Edits to a nanobody directed at a clostridial MarR-type protein

The target is an HTH marR-type domain-containing protein from Clostridia.

Target sequence: MIQDYNAIPVDTLFNQLNEKANEVYKFVMLYSQYMSEQHYYGVGIPINMVEIHTLTAIEENPGITISQLASMWQRTNSALSQTATKLEQKGYIIRRKDPNNARNVQLYATESGQELSVAHKAYDTMNVTQTLQELSRSCTPQQIDNFFYVLHAYIQLLEQDQE

Starting nanobody, numbered sequentially along the chain: QVQLVESGGGLVQAGGSLRLSCAASGSISSRPIMGWYRQAPGKQRELVAAIARNGITYYADSVKGRFTISRDNAKNTVYLQMNSLKPGDTAVYYCNLYQNGYFPSEEYWGQGTQVTVSS

This is the structural model for those sequences.
Amino acid sequence: MIQDYNAIPVDTLFNQLNEKANEVYKFVMLYSQYMSEQHYYGVGIPINMVEIHTLTAIEENPGITISQLASMWQRTNSALSQTATKLEQKGYIIRRKDPNNARNVQLYATESGQELSVAHKAYDTMNVTQTLQELSRSCTPQQIDNFFYVLHAYIQLLEQDQE
Amino acid sequence: QVQLVESGGGLVQAGGSLRLSCAASGSISSRPIMGWYRQAPGKQRELVAAIARNGITYYADSVKGRFTISRDNAKNTVYLQMNSLKPGDTAVYYCNLYQNGYFPSEEYWGQGTQVTVSS
């Protein structure tokens, strides 16, 4: 709902808007810390969220290239190449040259990478479901839906600014 | 600070049934996910079934329709009812507890219980 911002004293409006911006900042900082934390998915070696999501993208898209992954996640080729190297060193993916273009390197999940990806998808689904249930203790379903709707719109604005 | 005690493994004929139990004690969060992994000799450990505190379940495709995971929240215990067992189900079964902490995440394992399915 749009408020009449002309009816609010300037200092009060500034404080209200600054509080909203600070909530976004705090959310991003906390979620970034969560994404960087090491986790175990029953296969012995700790792995962070960037690595495990990259593995699942490879598992779901056999033969995907670094450039395709970088486009998918709005990341640099260098950052994704480093992640792929770590996954390869851990034995979760392999690299093969594209038979139709020897300069393209295609990525594939190994058997152990497929098992790790399965565990990741199962636990991620369970974790998201539990988070939504916990949010519903203090938020209505409409408020939760509106959050994701606004988040989607905000992501689109940020993506447009990077063009 | 979480201990997992497994029971219920053993030797069974193909087509038979077993029920595994895993009781958790200690500092258990409000968001535990408990489940069962298995590992056959020379194979990777694989997730078999898991259940969240809210009752949402997961089953590996190889066990869907044959295995049922359930939980008793008051006892912090999970059960795996394994029906229509096949020789390919032979493995060490490990109970697992994952505490869904945003900071930090914690994971605990039982010592494992052998399940052997004879043809």

All structures and binding effects described here are predictions, and experiments might show otherwise.

The first variant carries Ile33→Leu in CDR1 and Thr57→Leu in CDR2, and it seems from the prediction to bind far less strongly than the starting design. Ile33 originally rests against target Tyr123 and Met126, while Thr57 only grazes that methionine. The variant has no reliable bound structure. Moving the branch of side chain 33 may spoil a close hydrophobic fit, though the two edits cannot be separated.

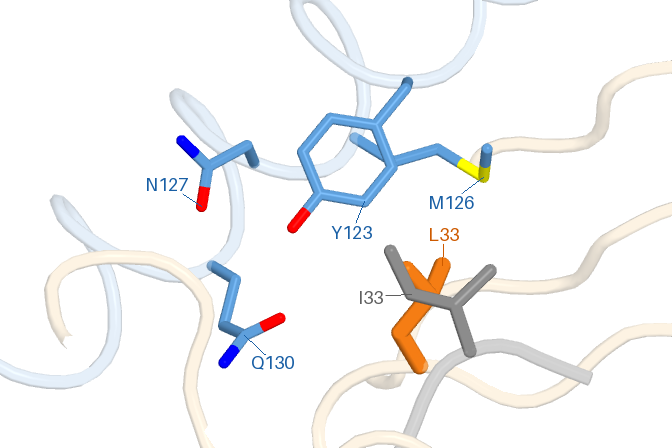
Ile33→Leu beside target Tyr123 and Met126, with the old side chain gray, the new one orange and target residues blue. Here and below, any dashes link polar atoms that lie close in one sampled model; only those that persist from model to model count as bonds in the text.

Under Ala52→Gln, Asn54→Ser, Phe103→Leu and Ser105→Gly, predicted affinity falls steeply. In the starting CDR2, Ala52 lies against target Met126 and Gln130, and Asn54 hydrogen-bonds to target Gln133. In CDR3, Phe103 covers target Leu30, Gln33 and Tyr34, and Ser105 bonds to target His39. The new contacts are uncertain, but glutamine could crowd a site suited to alanine while the other edits shorten contacting side chains.

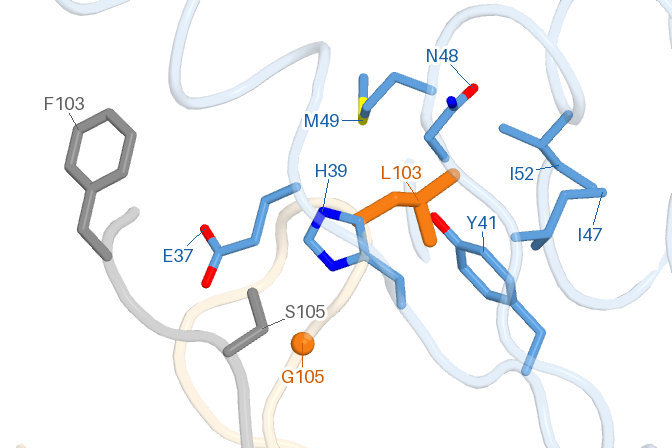
Phe103→Leu and Ser105→Gly, overlaid on the earlier pose, with target Glu37, His39, Tyr41 and Met49.

The computed verdict on Tyr58→Arg with Phe103→Ile is strongly detrimental. Two aromatic rings go at once, one from CDR2 that lies on target Ala122 and one from CDR3 that lies on the target helix bearing Tyr34. No dependable pose emerges. A charged arginine is plausibly a poor partner for the alanine's methyl group, although its share of the loss is unknown.

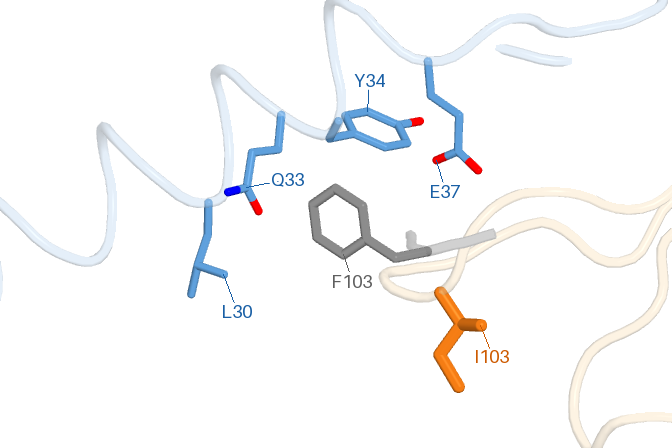
Phe103→Ile, overlaid on the earlier pose, with target Leu30, Gln33, Tyr34 and Glu37.

A variant combining Ser30→Ala, Ile56→Arg, Tyr98→Arg and Asn100→Asp is modelled as probably much looser than the starting design. Ser30 is marginal to the interface, but binder Ile56, Tyr98 and Asn100 meet target Thr129, Tyr123 and Asn127 respectively, the last through a hydrogen bond. The variant cannot be placed with confidence. Three neutral contact residues become charged, and the cost of stripping water from them may explain the loss.

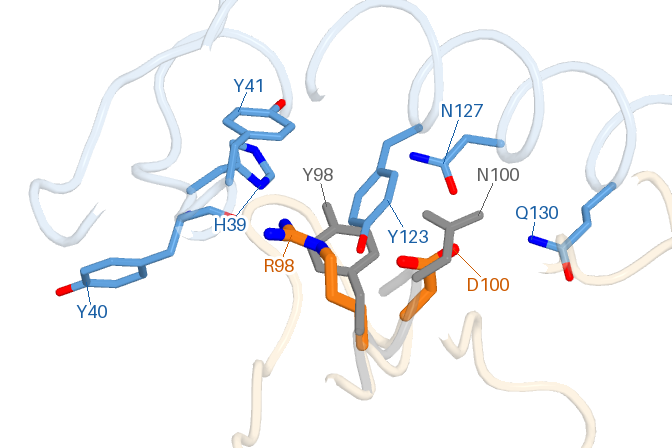
Tyr98→Arg and Asn100→Asp, overlaid on the earlier pose, with target Tyr40, Tyr123 and Asn127.

With Arg31→Gly, Tyr98→Ile, Tyr102→His and Phe103→Leu, the binder is expected to bind less tightly, so the starting design remains the best so far. Arg31 in CDR1 forms a salt bridge with target Glu134 and hydrogen-bonds to target Thr131 and the Asn127 backbone. Glycine has no side chain to do this. Three CDR3 aromatics also change, however, and without a trustworthy pose the loss cannot be assigned.

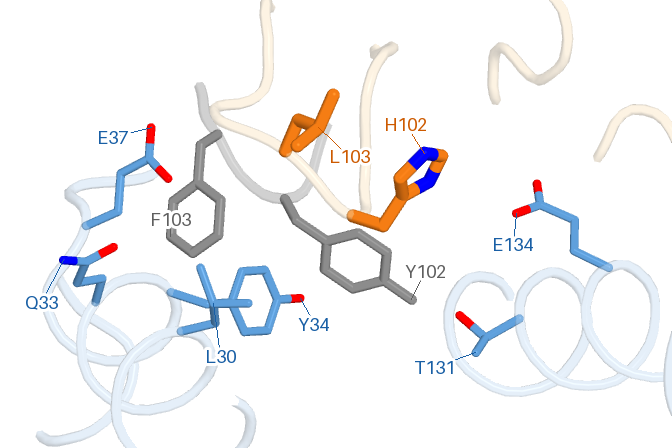
Phe103→Leu and Tyr102→His, overlaid on the earlier pose, with target Leu30, Tyr34, Thr131 and Glu134.

The variant with Pro104→Ser and Glu107→Ser appears in the prediction to bind more strongly than the starting design. In CDR3, Pro104 has no lasting contact and Glu107 leans on target Tyr40, whereas the new serines only brush target Glu37 and Tyr40. Hydrogen bonds appear elsewhere, from binder Asn54 to target Thr129 and from binder Ser105 to the backbone of target Gln38. Removing a rigid proline or a charge may let the binder settle differently. Both edits are carried forward.

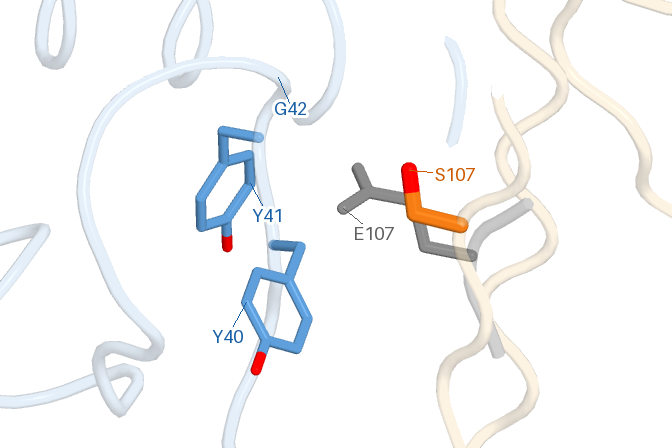
Glu107→Ser beside target Tyr40, Tyr41 and Gly42.

Under Phe103→Ile and Ser105→Pro, computed affinity drops far below that of the best design so far. In that design Ser105 sits against target His39 and bonds to the target backbone. Proline has neither a hydroxyl nor an amide hydrogen to donate, and it constrains the loop just as the nearby Phe103 ring is removed. Either edit could disturb CDR3, but the resulting contacts are unresolved.

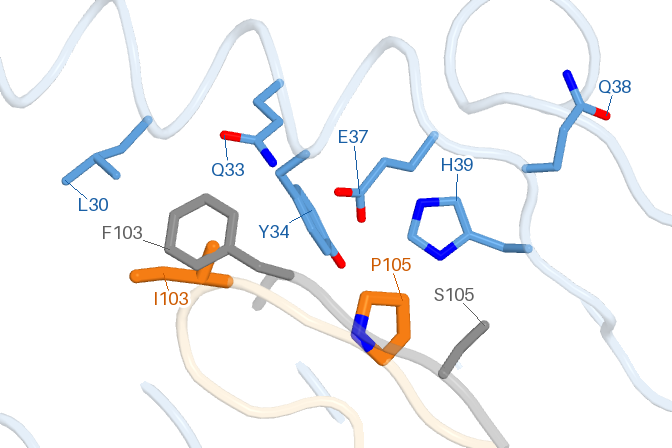
Phe103→Ile and Ser105→Pro with target Leu30, Tyr34, Gln38 and His39.

For Arg31→Asn with Phe103→Tyr, the predicted effect is severely detrimental. Asparagine is neutral and probably too short to reproduce the arginine's links to target Asn127, Thr131 and Glu134. Tyrosine keeps the ring at binder position 103 but brings a hydroxyl to a patch that includes target Leu30. No convincing complex is available to distinguish these explanations.

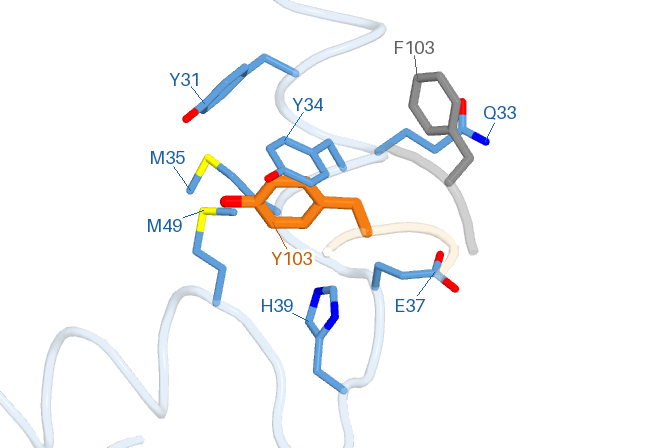
Phe103→Tyr, overlaid on the earlier pose, with target Gln33, Tyr34, Met35 and Glu37.

The Thr57→Val and Phe103→Leu variant is computed to be probably looser than the best design so far. Valine grazes target Met126 just as threonine does. Leu103 keeps target Leu30 but lets go of Gln33 and Tyr34, and its binder neighbour Tyr102 loses both target Tyr34 and a hydrogen bond to target Thr131. New contacts around target Asn127 and Gln130 apparently do not compensate. The pattern suggests a cost at position 103 without isolating it.

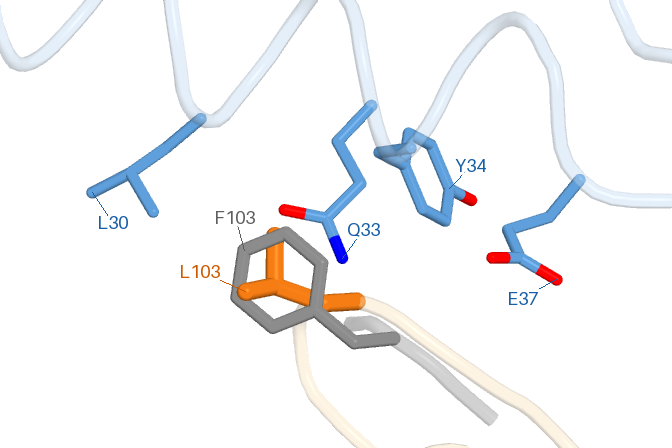
Phe103→Leu beside target Leu30, Gln33, Tyr34 and Glu37.

With Asn54→Ile, Ile56→Thr, Ser104→Tyr and Ser105→Ile, weaker binding is expected. Binder positions 54 and 105 give up their hydrogen bonds to target Thr129 and the Gln38 backbone, leaving isoleucines that merely rest on the target. Thr56 stays peripheral, Tyr104 finds no steady partner, and binder Tyr102 slips off target Tyr34. Nonpolar bulk seems a poor exchange for polar contacts here.

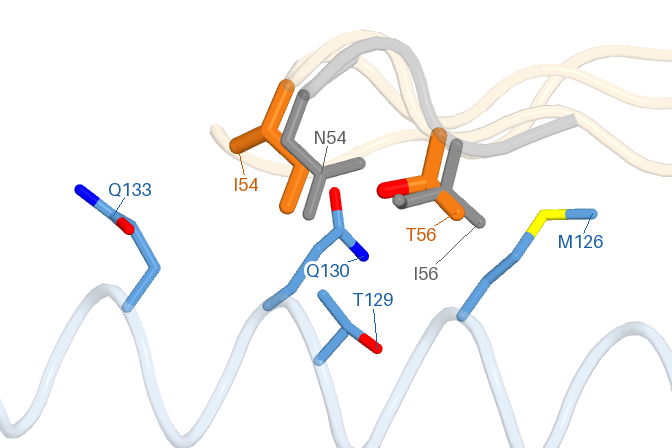
Asn54→Ile and Ile56→Thr with target Met126, Thr129, Gln130 and Gln133.

It seems from the modelling that the Arg31→Ser and Ile56→Trp variant binds far less strongly than the best design so far. Its position on the target is uncertain. Serine cannot form the salt bridge to target Glu134, and tryptophan may be too large beside target Met126 and Thr129. Three different replacements of Arg31 have now accompanied losses, always alongside other edits.

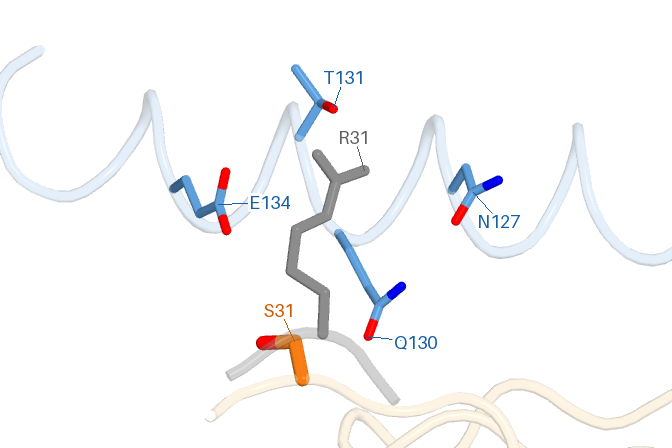
Arg31→Ser, overlaid on the earlier pose, with target Asn127, Gln130, Thr131 and Glu134.

Under Ile51→Thr and Asn54→Ala, predicted affinity stays about where it is, and the edits are not kept. CDR2 position 51 hardly meets target Met126 with either side chain. Ala54 loses the hydrogen bond to target Thr129. Meanwhile binder Ser105 shifts its bond from the backbone of target Gln38 to that of Tyr40, where binder Tyr98 joins it. The Asn54 bond may therefore be dispensable, or offset by this rearrangement.

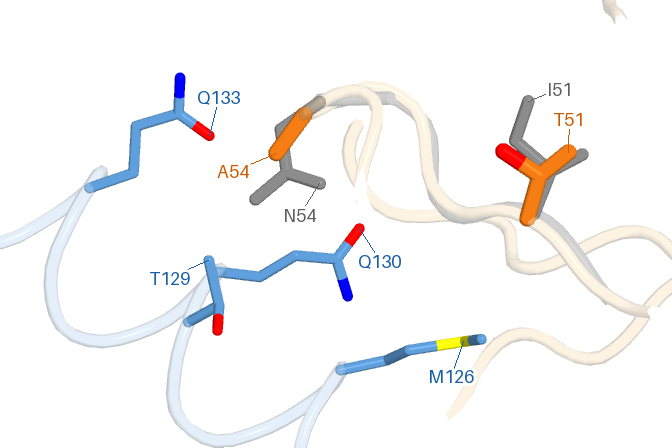
Asn54→Ala and Ile51→Thr with target Met126, Thr129, Gln130 and Gln133.

The modelled verdict on Tyr58→Arg with Ser105→His is heavily detrimental. In the best design so far, Tyr58 covers target Val118 and Ala122, a small nonpolar surface likely to suit a ring better than a charge. Histidine may also be too bulky for the serine's place beside target Gln38 and His39. Both readings are tentative, because the variant has no well-defined pose.

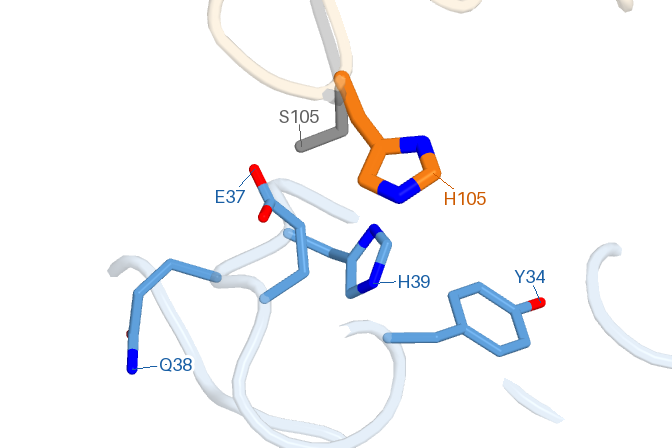
Ser105→His, overlaid on the earlier pose, with target Tyr34, Glu37, Gln38 and His39.

The prediction marks Pro32→Asn with Ile56→Leu as probably tighter than the best design so far. Where Ile56 only skims the target, Leu56 settles against target Thr125, Met126 and Thr129, perhaps because its branch lies farther from the backbone. In CDR1, the proline's glancing contact with target Gln130 becomes a hydrogen bond from the Asn32 backbone. Binder Asn100 gains bonds to target Asn127 and Gln130, while binder Ser105 releases target Gln38 and His39. Either edit may contribute, and both are carried forward.

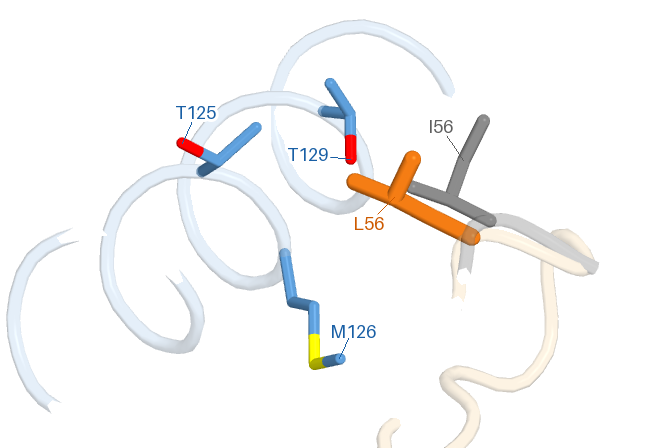
Ile56→Leu beside target Thr125, Met126 and Thr129.

With Arg53→Lys and Tyr102→Ile, the binder is expected to hold the target less tightly. Either basic residue at CDR2 position 53 scarcely reaches target Gln130. Tyr102, however, lies against target Tyr34 and hydrogen-bonds to Thr131 and Glu134, and isoleucine keeps none of these contacts. The recently gained bonds of binder Asn32 and Asn100 also vanish, the latter turning to target Tyr34. Loss of the polar ring is the likelier cause, and neither edit is kept.

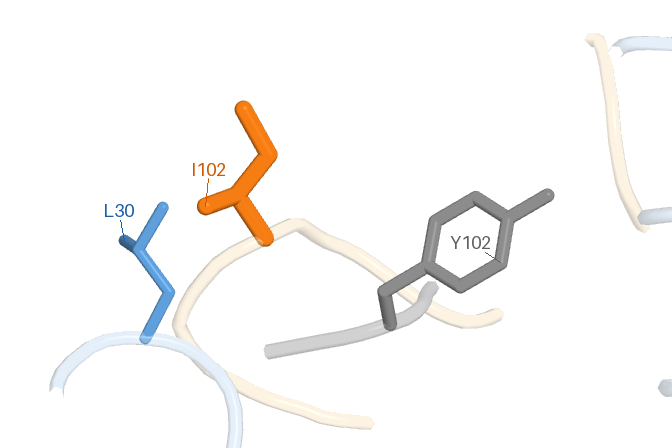
Tyr102→Ile near target Leu30, with the old binder overlaid on the new pose.

The variant carrying Ser29→Phe, Arg53→Ser, Tyr102→His and Phe103→Ile appears, as computed, to bind more strongly than the best design so far. Ser53 hydrogen-bonds to target Gln130, which the arginine only grazes. His102 retains the bond to target Glu134, though not the tyrosine's other contacts, and Ile103 gives up target Leu30 but keeps Gln33, Tyr34 and Glu37. Binder Tyr37 gains contact with target Tyr41, and binder Ser105 bonds to target His39. Position 29 has no steady partner before or after, so contacts suggest no role for it. Phe103→Ile also occurs in two earlier large losses, which may thus reflect its companion edits or its surroundings. All four edits are kept.

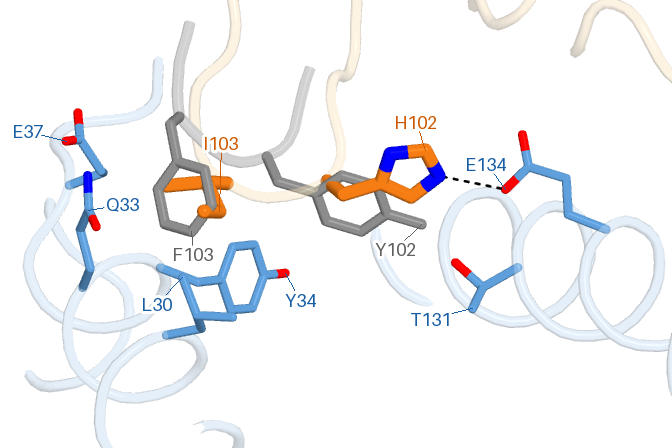
Phe103→Ile and Tyr102→His with target Gln33, Tyr34, Glu37 and Glu134.

This last variant is the best design overall and is predicted to bind far better than the start. It carries Ser29→Phe, Pro32→Asn, Arg53→Ser, Ile56→Leu, Tyr102→His, Phe103→Ile, Pro104→Ser and Glu107→Ser.

Final sequence: QVQLVESGGGLVQAGGSLRLSCAASGSIFSRNIMGWYRQAPGKQRELVAAIASNGLTYYADSVKGRFTISRDNAKNTVYLQMNSLKPGDTAVYYCNLYQNGHISSESYWGQGTQVTVSS

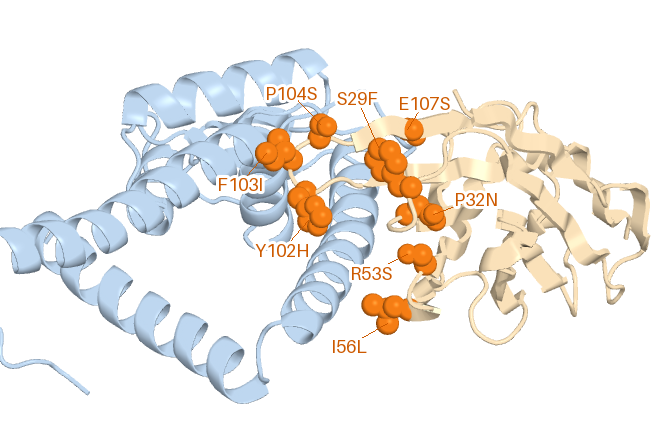
The whole final complex, with the target pale blue, the binder pale orange and side chains that differ from the start as orange spheres.

The predictions favor a binder that matches both the nonpolar and the polar stretch of the target helix running through Val118 to Glu134. Around target Ala122, Tyr123 and Met126, this means close-fitting hydrophobic or aromatic binder residues: Ile33, Leu47, Leu56, Tyr58 and Tyr98, with small alanines at 50 and 52. Toward target Asn127, Gln130 and Glu134, it means the binder's Arg31 salt bridge and hydrogen bonds from the Asn32 backbone, Ser53, Asn100 and a polar ring at 102. Beside that helix, they favor a hydrophobic residue at binder position 103 that reaches target Gln33 and Tyr34, and serines at binder positions 104, 105 and 107. Framework Tyr37, Arg45 and Trp109, never edited, hold the target loop around Gly42.

The predictions disfavor replacing the binder's Arg31, placing arginine at 56, 58 or 98, using leucine at 33 or 103, removing the polar ring at 102, and exchanging Ser105 for glycine, proline or a bulkier residue. Because every variant combines edits, each of these preferences is an inference from recurring patterns and modelled contacts.